Biochemist: The target is N5-carboxyaminoimidazole ribonucleotide mutase from Gammaproteobacteria: MSALVGVIMGSKSDWSTLSHTADMLEKLGIPYEVKVVSAHRTPDLLFQYADEAEGRGIEVIIAGAGGAAHLPGMCAAKTHLPVLGVPVQSSMLSGVDSLLSIVQMPAGIPVATLAIGKAGAINAALLSASILGAKHPQFHAALKKFRAEQTDSVLDNPDPRHA

The starting binder is a nanobody, numbered sequentially: QVQLVESGGGLVQPGGSLRLSCAASGFDFDDYSMNWVRQPPGKGLEWVSGITIIGQFKTYADSVEGRFTIIRDNDKKMVYLQMTSLKTEDTAVYYCAREGALGDDDDGSELVVEGQGTQVTVSS

The predicted pose of the binder on its target:
Amino acid sequence: MSALVGVIMGSKSDWSTLSHTADMLEKLGIPYEVKVVSAHRTPDLLFQYADEAEGRGIEVIIAGAGGAAHLPGMCAAKTHLPVLGVPVQSSMLSGVDSLLSIVQMPAGIPVATLAIGKAGAINAALLSASILGAKHPQFHAALKKFRAEQTDSVLDNPDPRHA
Amino acid sequence: QVQLVESGGGLVQPGGSLRLSCAASGFDFDDYSMNWVRQPPGKGLEWVSGITIIGQFKTYADSVEGRFTIIRDNDKKMVYLQMTSLKTEDTAVYYCAREGALGDDDDGSELVVEGQGTQVTVSS
Repeated sequence: MSALVGVIMGSKSDWSTLSHTADMLEKLGIPYEVKVVSAHRTPDLLFQYADEAEGRGIEVIIAGAGGAAHLPGMCAAKTHLPVLGVPVQSSMLSGVDSLLSIVQMPAGIPVATLAIGKAGAINAALLSASILGAKHPQFHAALKKFRAEQTDSVLDNPDPRHA
Repeated sequence: QVQLVESGGGLVQPGGSLRLSCAASGFDFDDYSMNWVRQPPGKGLEWVSGITIIGQFKTYADSVEGRFTIIRDNDKKMVYLQMTSLKTEDTAVYYCAREGALGDDDDGSELVVEGQGTQVTVSS
């Protein structure tokens, strides 16, 4: 099955965060692809990826980057697909620089920006299911199932003294 | 209770091959990405390879890329590491490790070593 979600990141080191996106996409049954594309070191590759993604059947792009995290914004400038930005935690500012580099896009070129780190990586996959669910009922159903299981897990273990 | 049991290690000459196995029990194996880590003599743990929940994506440390292959079998709850072109630098105790459950808000980057490992010795 061809990929519906493209997961891109600026370096191999971002995989420790974006692997959580991949795991959640796999749990939801969403076909995806992964690629390392450096905004600053391989900008032509990034622009080619963004230009060609829609024609290859991609419907959502998830882009993770840390520090001077320009990958999501540069990708968004070259495609009409929804771009979801995952700020990766950075050594100097714990991802605040990543977050501000992604969320502060000028009017006209949006990046839908998620939480810093693992939580944002997971939620990018879940939001992709929301977006895809309008056209693909199976992903809407997978998302509802995930939500129900999450609720049941909390109800089964309500005592905070038990982890 | 979580159990990860590694096997398949041994003594091998440089250039040789081994296949390591990891049998998993006591947790929902299908909800975890799995990894191999190793501990060379007198050194700390180093990450070797990882594989996503259904195995669609595999990652490797630069030092082993092109020589090692990670494989998982969710029906059998097994993880494998196929090692080829072994070097003396690959000598280590090898462990499989799982990475945090989906939906965990903690830093899920920490790999948990839970088995005794399997010794791989590469020497001529």

Structural biologist: Every structure and outcome here is a computed prediction, with no laboratory measurement behind it.

Biochemist: In the binder's CDR2 loop, F57 rests against target W15 and V34. How does F57V affect the bound state?

Structural biologist: It is predicted to be stabilised, making this the working design. Valine keeps both contacts and adds target Y32, although binder D62 and L102 lose contacts. A compact side chain may fit this hydrophobic patch better.

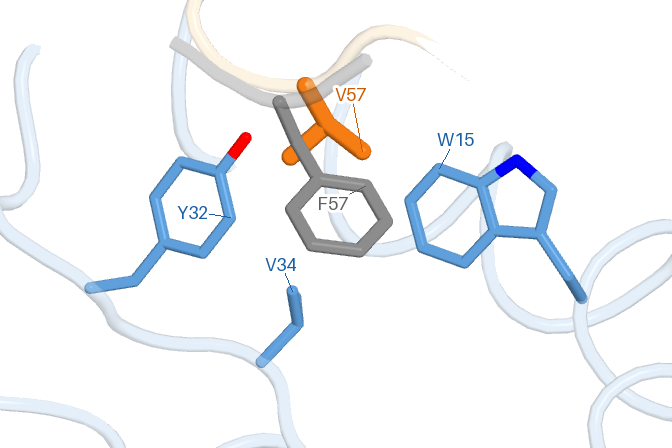
F57V with target W15, Y32 and V34; the old side chain is gray, the new orange and target residues blue. Dashes in these pictures mark polar contacts in a single prediction; the description keeps to bonds found in a majority of the models.

Biochemist: Nearby, T52 touches target W15 and hydrogen-bonds to target E26. Does T52N bind more tightly than the working design?

Structural biologist: No, predicted binding is far weaker, so threonine stays. No reliable pose emerges, but asparagine may be unable to combine threonine's packing with its hydrogen bond.

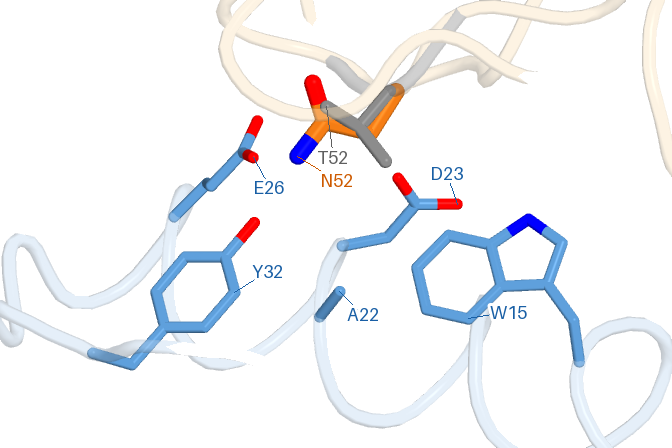
T52N overlaid on the earlier pose, with target W15, A22, D23, E26 and Y32.

Biochemist: Binder I54 meets target E26 through packing and a backbone hydrogen bond, while Q56 lies against target Y32 and bonds to its backbone. How does I54G/Q56F alter recognition?

Structural biologist: Modelled recognition worsens, and neither is kept. The pose changes: both new residues make backbone hydrogen bonds to target D23, and phenylalanine contacts target D23, E26 and K27. Either substitution could be responsible.

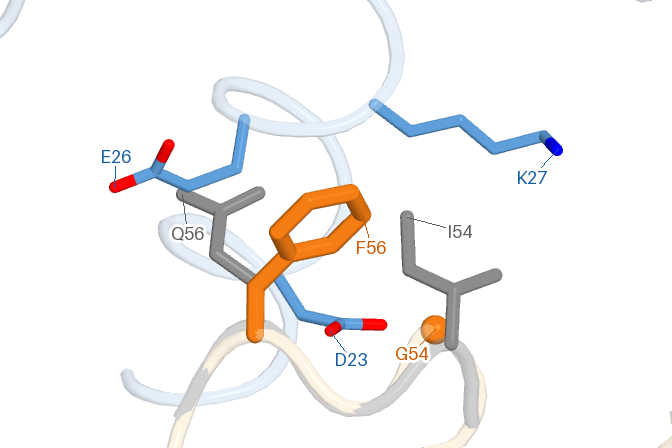
I54G/Q56F with target D23, E26 and K27, the old binder overlaid on the new pose.

Biochemist: In CDR3, S109 grazes target H20. Does S109T bind less well?

Structural biologist: No, about as well in the prediction, and serine stays. Threonine hydrogen-bonds to target H20 and the backbone of target S16, perhaps only repaying the cost of displacing water.

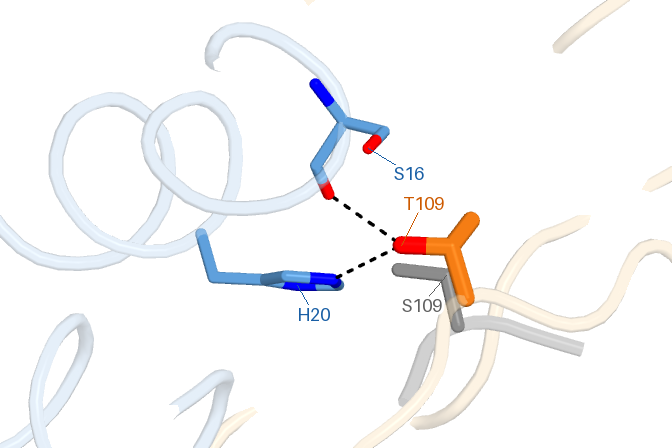
S109T with target S16 and H20.

Biochemist: Binder T52 engages target W15 and E26, whereas G100 in CDR3 has no lasting contact. How would T52D/G100D fare?

Structural biologist: Likely far worse, so both are dropped. There is no dependable pose to inspect. Aspartate near target D23 and E26 might be repelled, but the two substitutions cannot be separated.

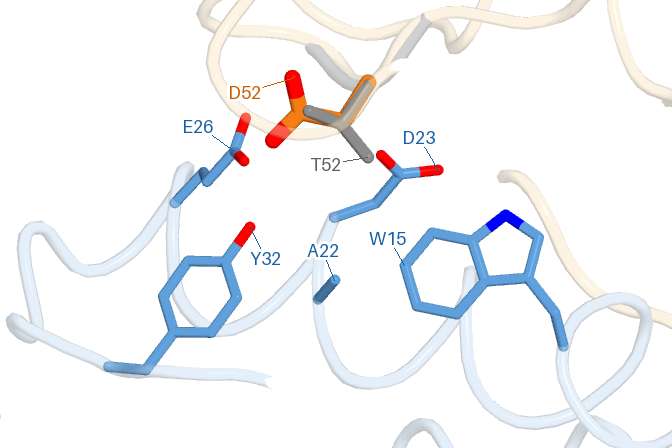
T52D overlaid on the earlier pose, with target W15, A22, D23, E26 and Y32.

Biochemist: G108 in CDR3 only brushes target K118. Is binding better with G108A?

Structural biologist: No, it is predicted to be about the same, so glycine remains. Alanine finds no stable partner, which probably explains the indifference.

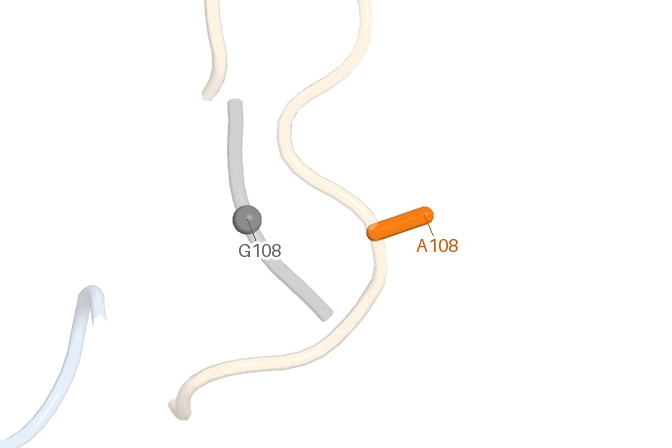
G108A, with the old binder overlaid on the new pose and no target residue close enough to draw.

Biochemist: What does G108Y, placing a ring at that same marginal contact, do to the bound state?

Structural biologist: Its computed stability is essentially unaltered, and glycine again stays. Even tyrosine only skims target K118, suggesting that this position lies at the interface's edge.

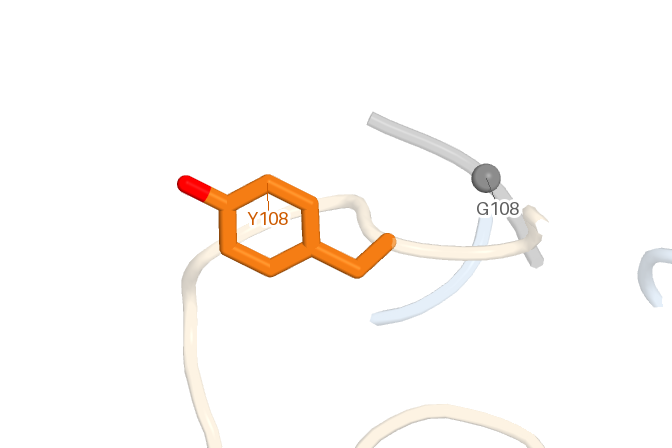
G108Y, with the old binder overlaid on the new pose and no target residue within drawing range.

Biochemist: Binder G100 has no regular partner on the target. Does G100A bind more tightly?

Structural biologist: Yes, predicted binding tightens, and alanine is carried forward. Its backbone hydrogen-bonds to target K118. Binder T52, A101 and L102 settle against target D23, while binder S33 loses its hydrogen bond there. Being less flexible than glycine, alanine may steady the loop.

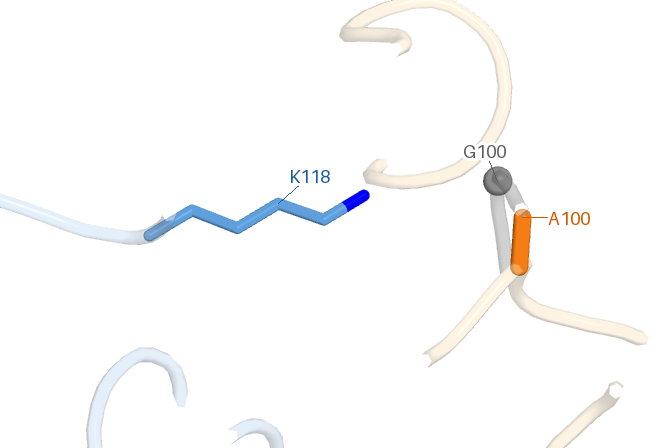
G100A with target K118.

Biochemist: Further along that loop, G103 lightly touches target K118 and I122. How does G103D change recognition?

Structural biologist: Recognition improves in the model, and D103 joins the working design. It hydrogen-bonds to target K118 through its backbone. Its negative charge might also suit that lysine, though no salt bridge appears.

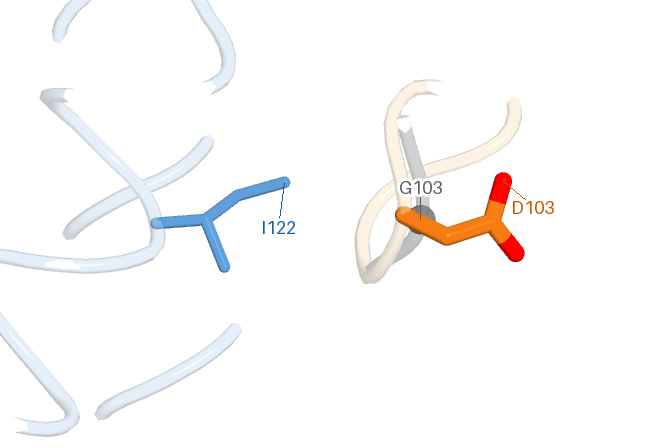
G103D with target I122.

Biochemist: Binder L102 now lies against D23, M24 and K27 on a target helix. Does L102G bind less well?

Structural biologist: Yes, it is expected to bind far less well, so leucine stays. Glycine makes no sustained contact, and a new salt bridge from binder E99 to target K118 does not compensate. The helix probably needs a substantial side chain covering it.

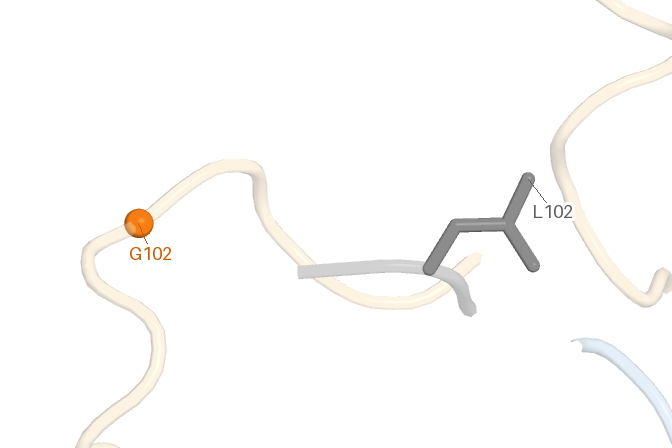
L102G, with the old binder overlaid on the new pose and no target residue near enough to show.

Biochemist: Binder D103 has that backbone bond to target K118. Were the binder to carry D103L, how would it fare?

Structural biologist: Likely far worse, and aspartate is retained. Leucine contacts target F146 instead, binder A101 picks up a bond to K118, and binder E99 loses its bond to target H20. The hydrophobic side chain may pull the loop out of place.

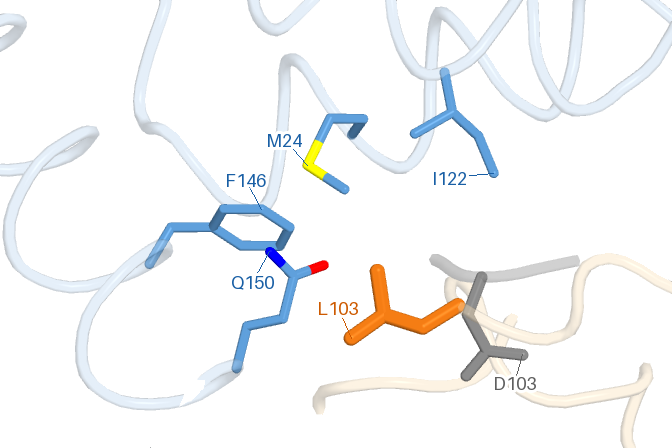
D103L with target M24, I122, F146 and Q150.

Biochemist: Binder I54 sits against target E26, and L102 against target D23, M24 and K27. Does I54R/L102F bind better?

Structural biologist: Yes, predicted binding is better, and both are kept. Arginine preserves isoleucine's contacts and adds a hydrogen bond to E26's backbone, while phenylalanine covers the same residues as leucine. The gain could come from the extra bond, the broader ring or both.

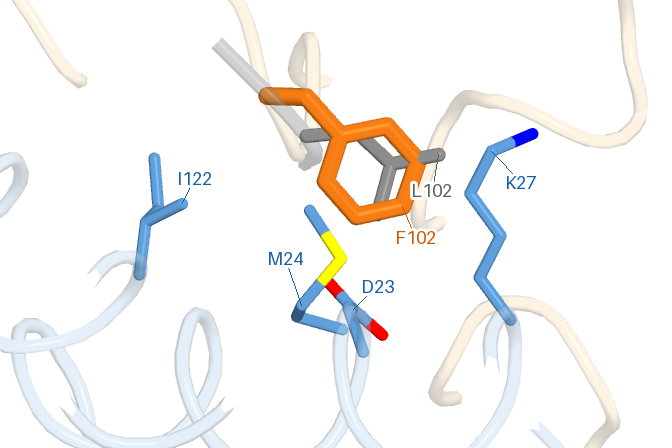
L102F with target D23, M24, K27 and I122.

Biochemist: I53 in CDR2 nestles against target D23, E26 and K27, with a backbone hydrogen bond to D23. What is the impact of I53F on the bound state?

Structural biologist: It is greatly destabilised in the prediction, so isoleucine stays. Phenylalanine trades packing against E26 for a backbone bond, and binder R54 loses its extra bond. Binder E99 loses its bond to target H20 and approaches the like-charged D23. The ring may be too bulky here.

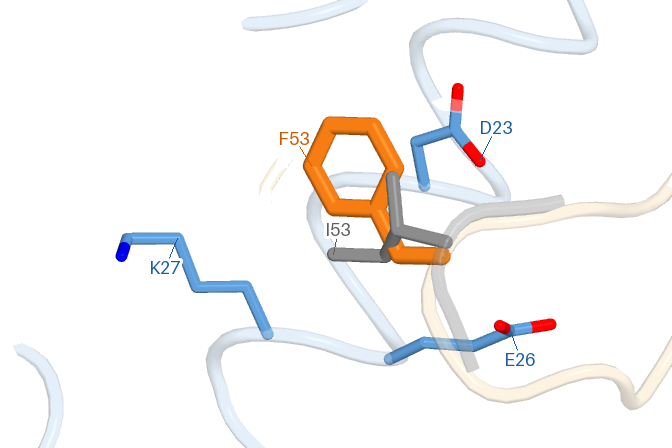
I53F with target D23, E26 and K27.

Biochemist: With binder I53 on that helix and D103 bonded to target K118, how does I53F/D103K alter recognition?

Structural biologist: Predicted recognition worsens, and neither is adopted. Phenylalanine packs only against target D23, and lysine has no steady partner. The drop is milder than with I53F alone, which the contacts do not explain, so position 103 is probably not governed by charge alone.

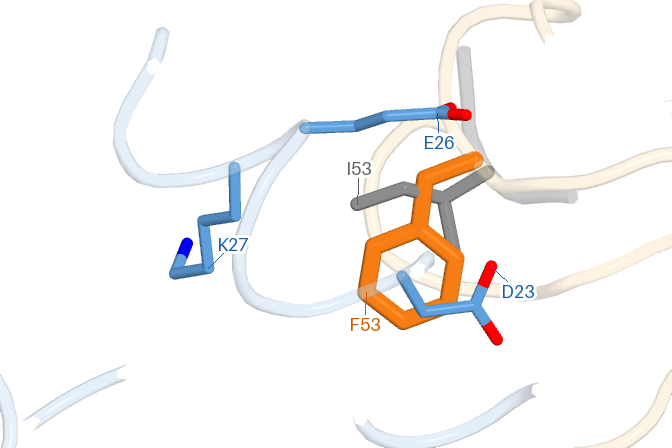
I53F in the paired design, with target D23, E26 and K27.

Biochemist: S33 in CDR1 scarcely reaches target D23. Does S33R bind less well than the working design?

Structural biologist: Yes, less well according to the model, so serine remains. Arginine forms a salt bridge with D23 and hydrogen bonds to target S19 and H20. However, binder E99 loses its hold on H20 and R54 its extra bond, so the new contacts may displace more useful ones.

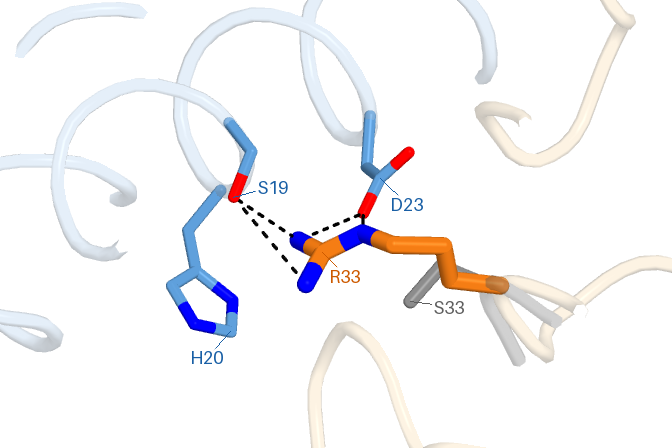
S33R with target S19, H20 and D23.

Biochemist: Binder Q56 touches target E26 and Y32 and bonds to Y32's backbone. How would Q56G fare?

Structural biologist: Likely on par with the working design, which keeps glutamine. Glycine makes a backbone hydrogen bond to E26, possibly offsetting the lost side chain.

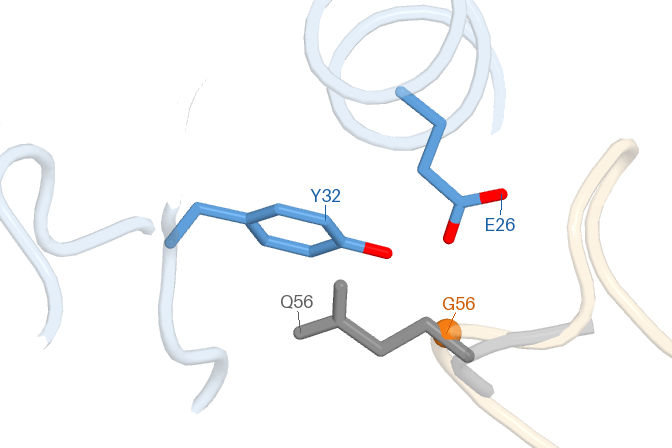
Q56G with target E26 and Y32.

Biochemist: Binder F102 covers target D23, M24 and K27. Does F102Y improve binding?

Structural biologist: No, computed binding is worse, and phenylalanine stays. Tyrosine contacts target M24, I122 and F146, while binder A100 and D103 lose their backbone bonds to target K118. Accommodating the hydroxyl may shift the loop.

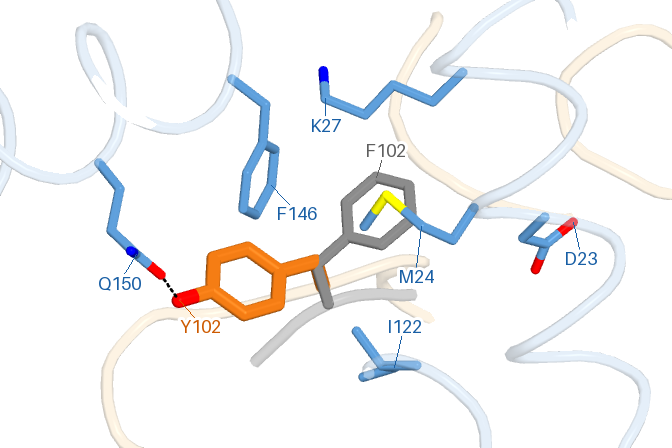
F102Y with target D23, M24, K27, I122, F146 and Q150.

Biochemist: Which design ranks highest overall?

Structural biologist: The one carrying I54R/F57V/G100A/L102F/G103D, predicted to bind far better than the start: QVQLVESGGGLVQPGGSLRLSCAASGFDFDDYSMNWVRQPPGKGLEWVSGITIRGQVKTYADSVEGRFTIIRDNDKKMVYLQMTSLKTEDTAVYYCAREAAFDDDDDGSELVVEGQGTQVTVSS

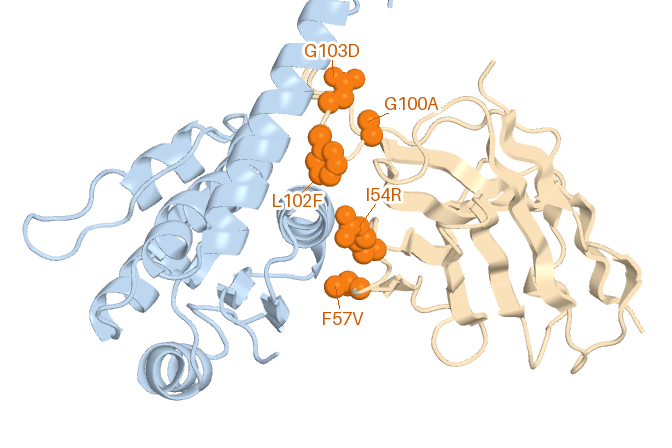
The whole final complex, with the target pale blue, the binder pale orange and side chains differing from the start as orange spheres.

Biochemist: What does this target want from a binder?

Structural biologist: The predictions favour a close fit around the target helix bearing H20, D23, M24, E26 and K27. In CDR2, that means threonine at 52, isoleucine at 53 and a compact valine at 57 against target W15, Y32 and V34. In CDR3, they favour alanine at 100 and aspartate at 103, whose backbones hold target K118, and leucine or phenylalanine at 102. Phenylalanine there and arginine at 54 are supported only as a pair.

They disfavour asparagine at 52, phenylalanine at 53, arginine at 33, glycine or tyrosine at 102, and leucine at 103. Positions 56, 108 and 109 tolerate the single substitutions tried. Binder D31 pairs with target K27 and binder E99 with target H20. Neither is varied, but several poorer designs disturb the latter contact, so it appears worth preserving.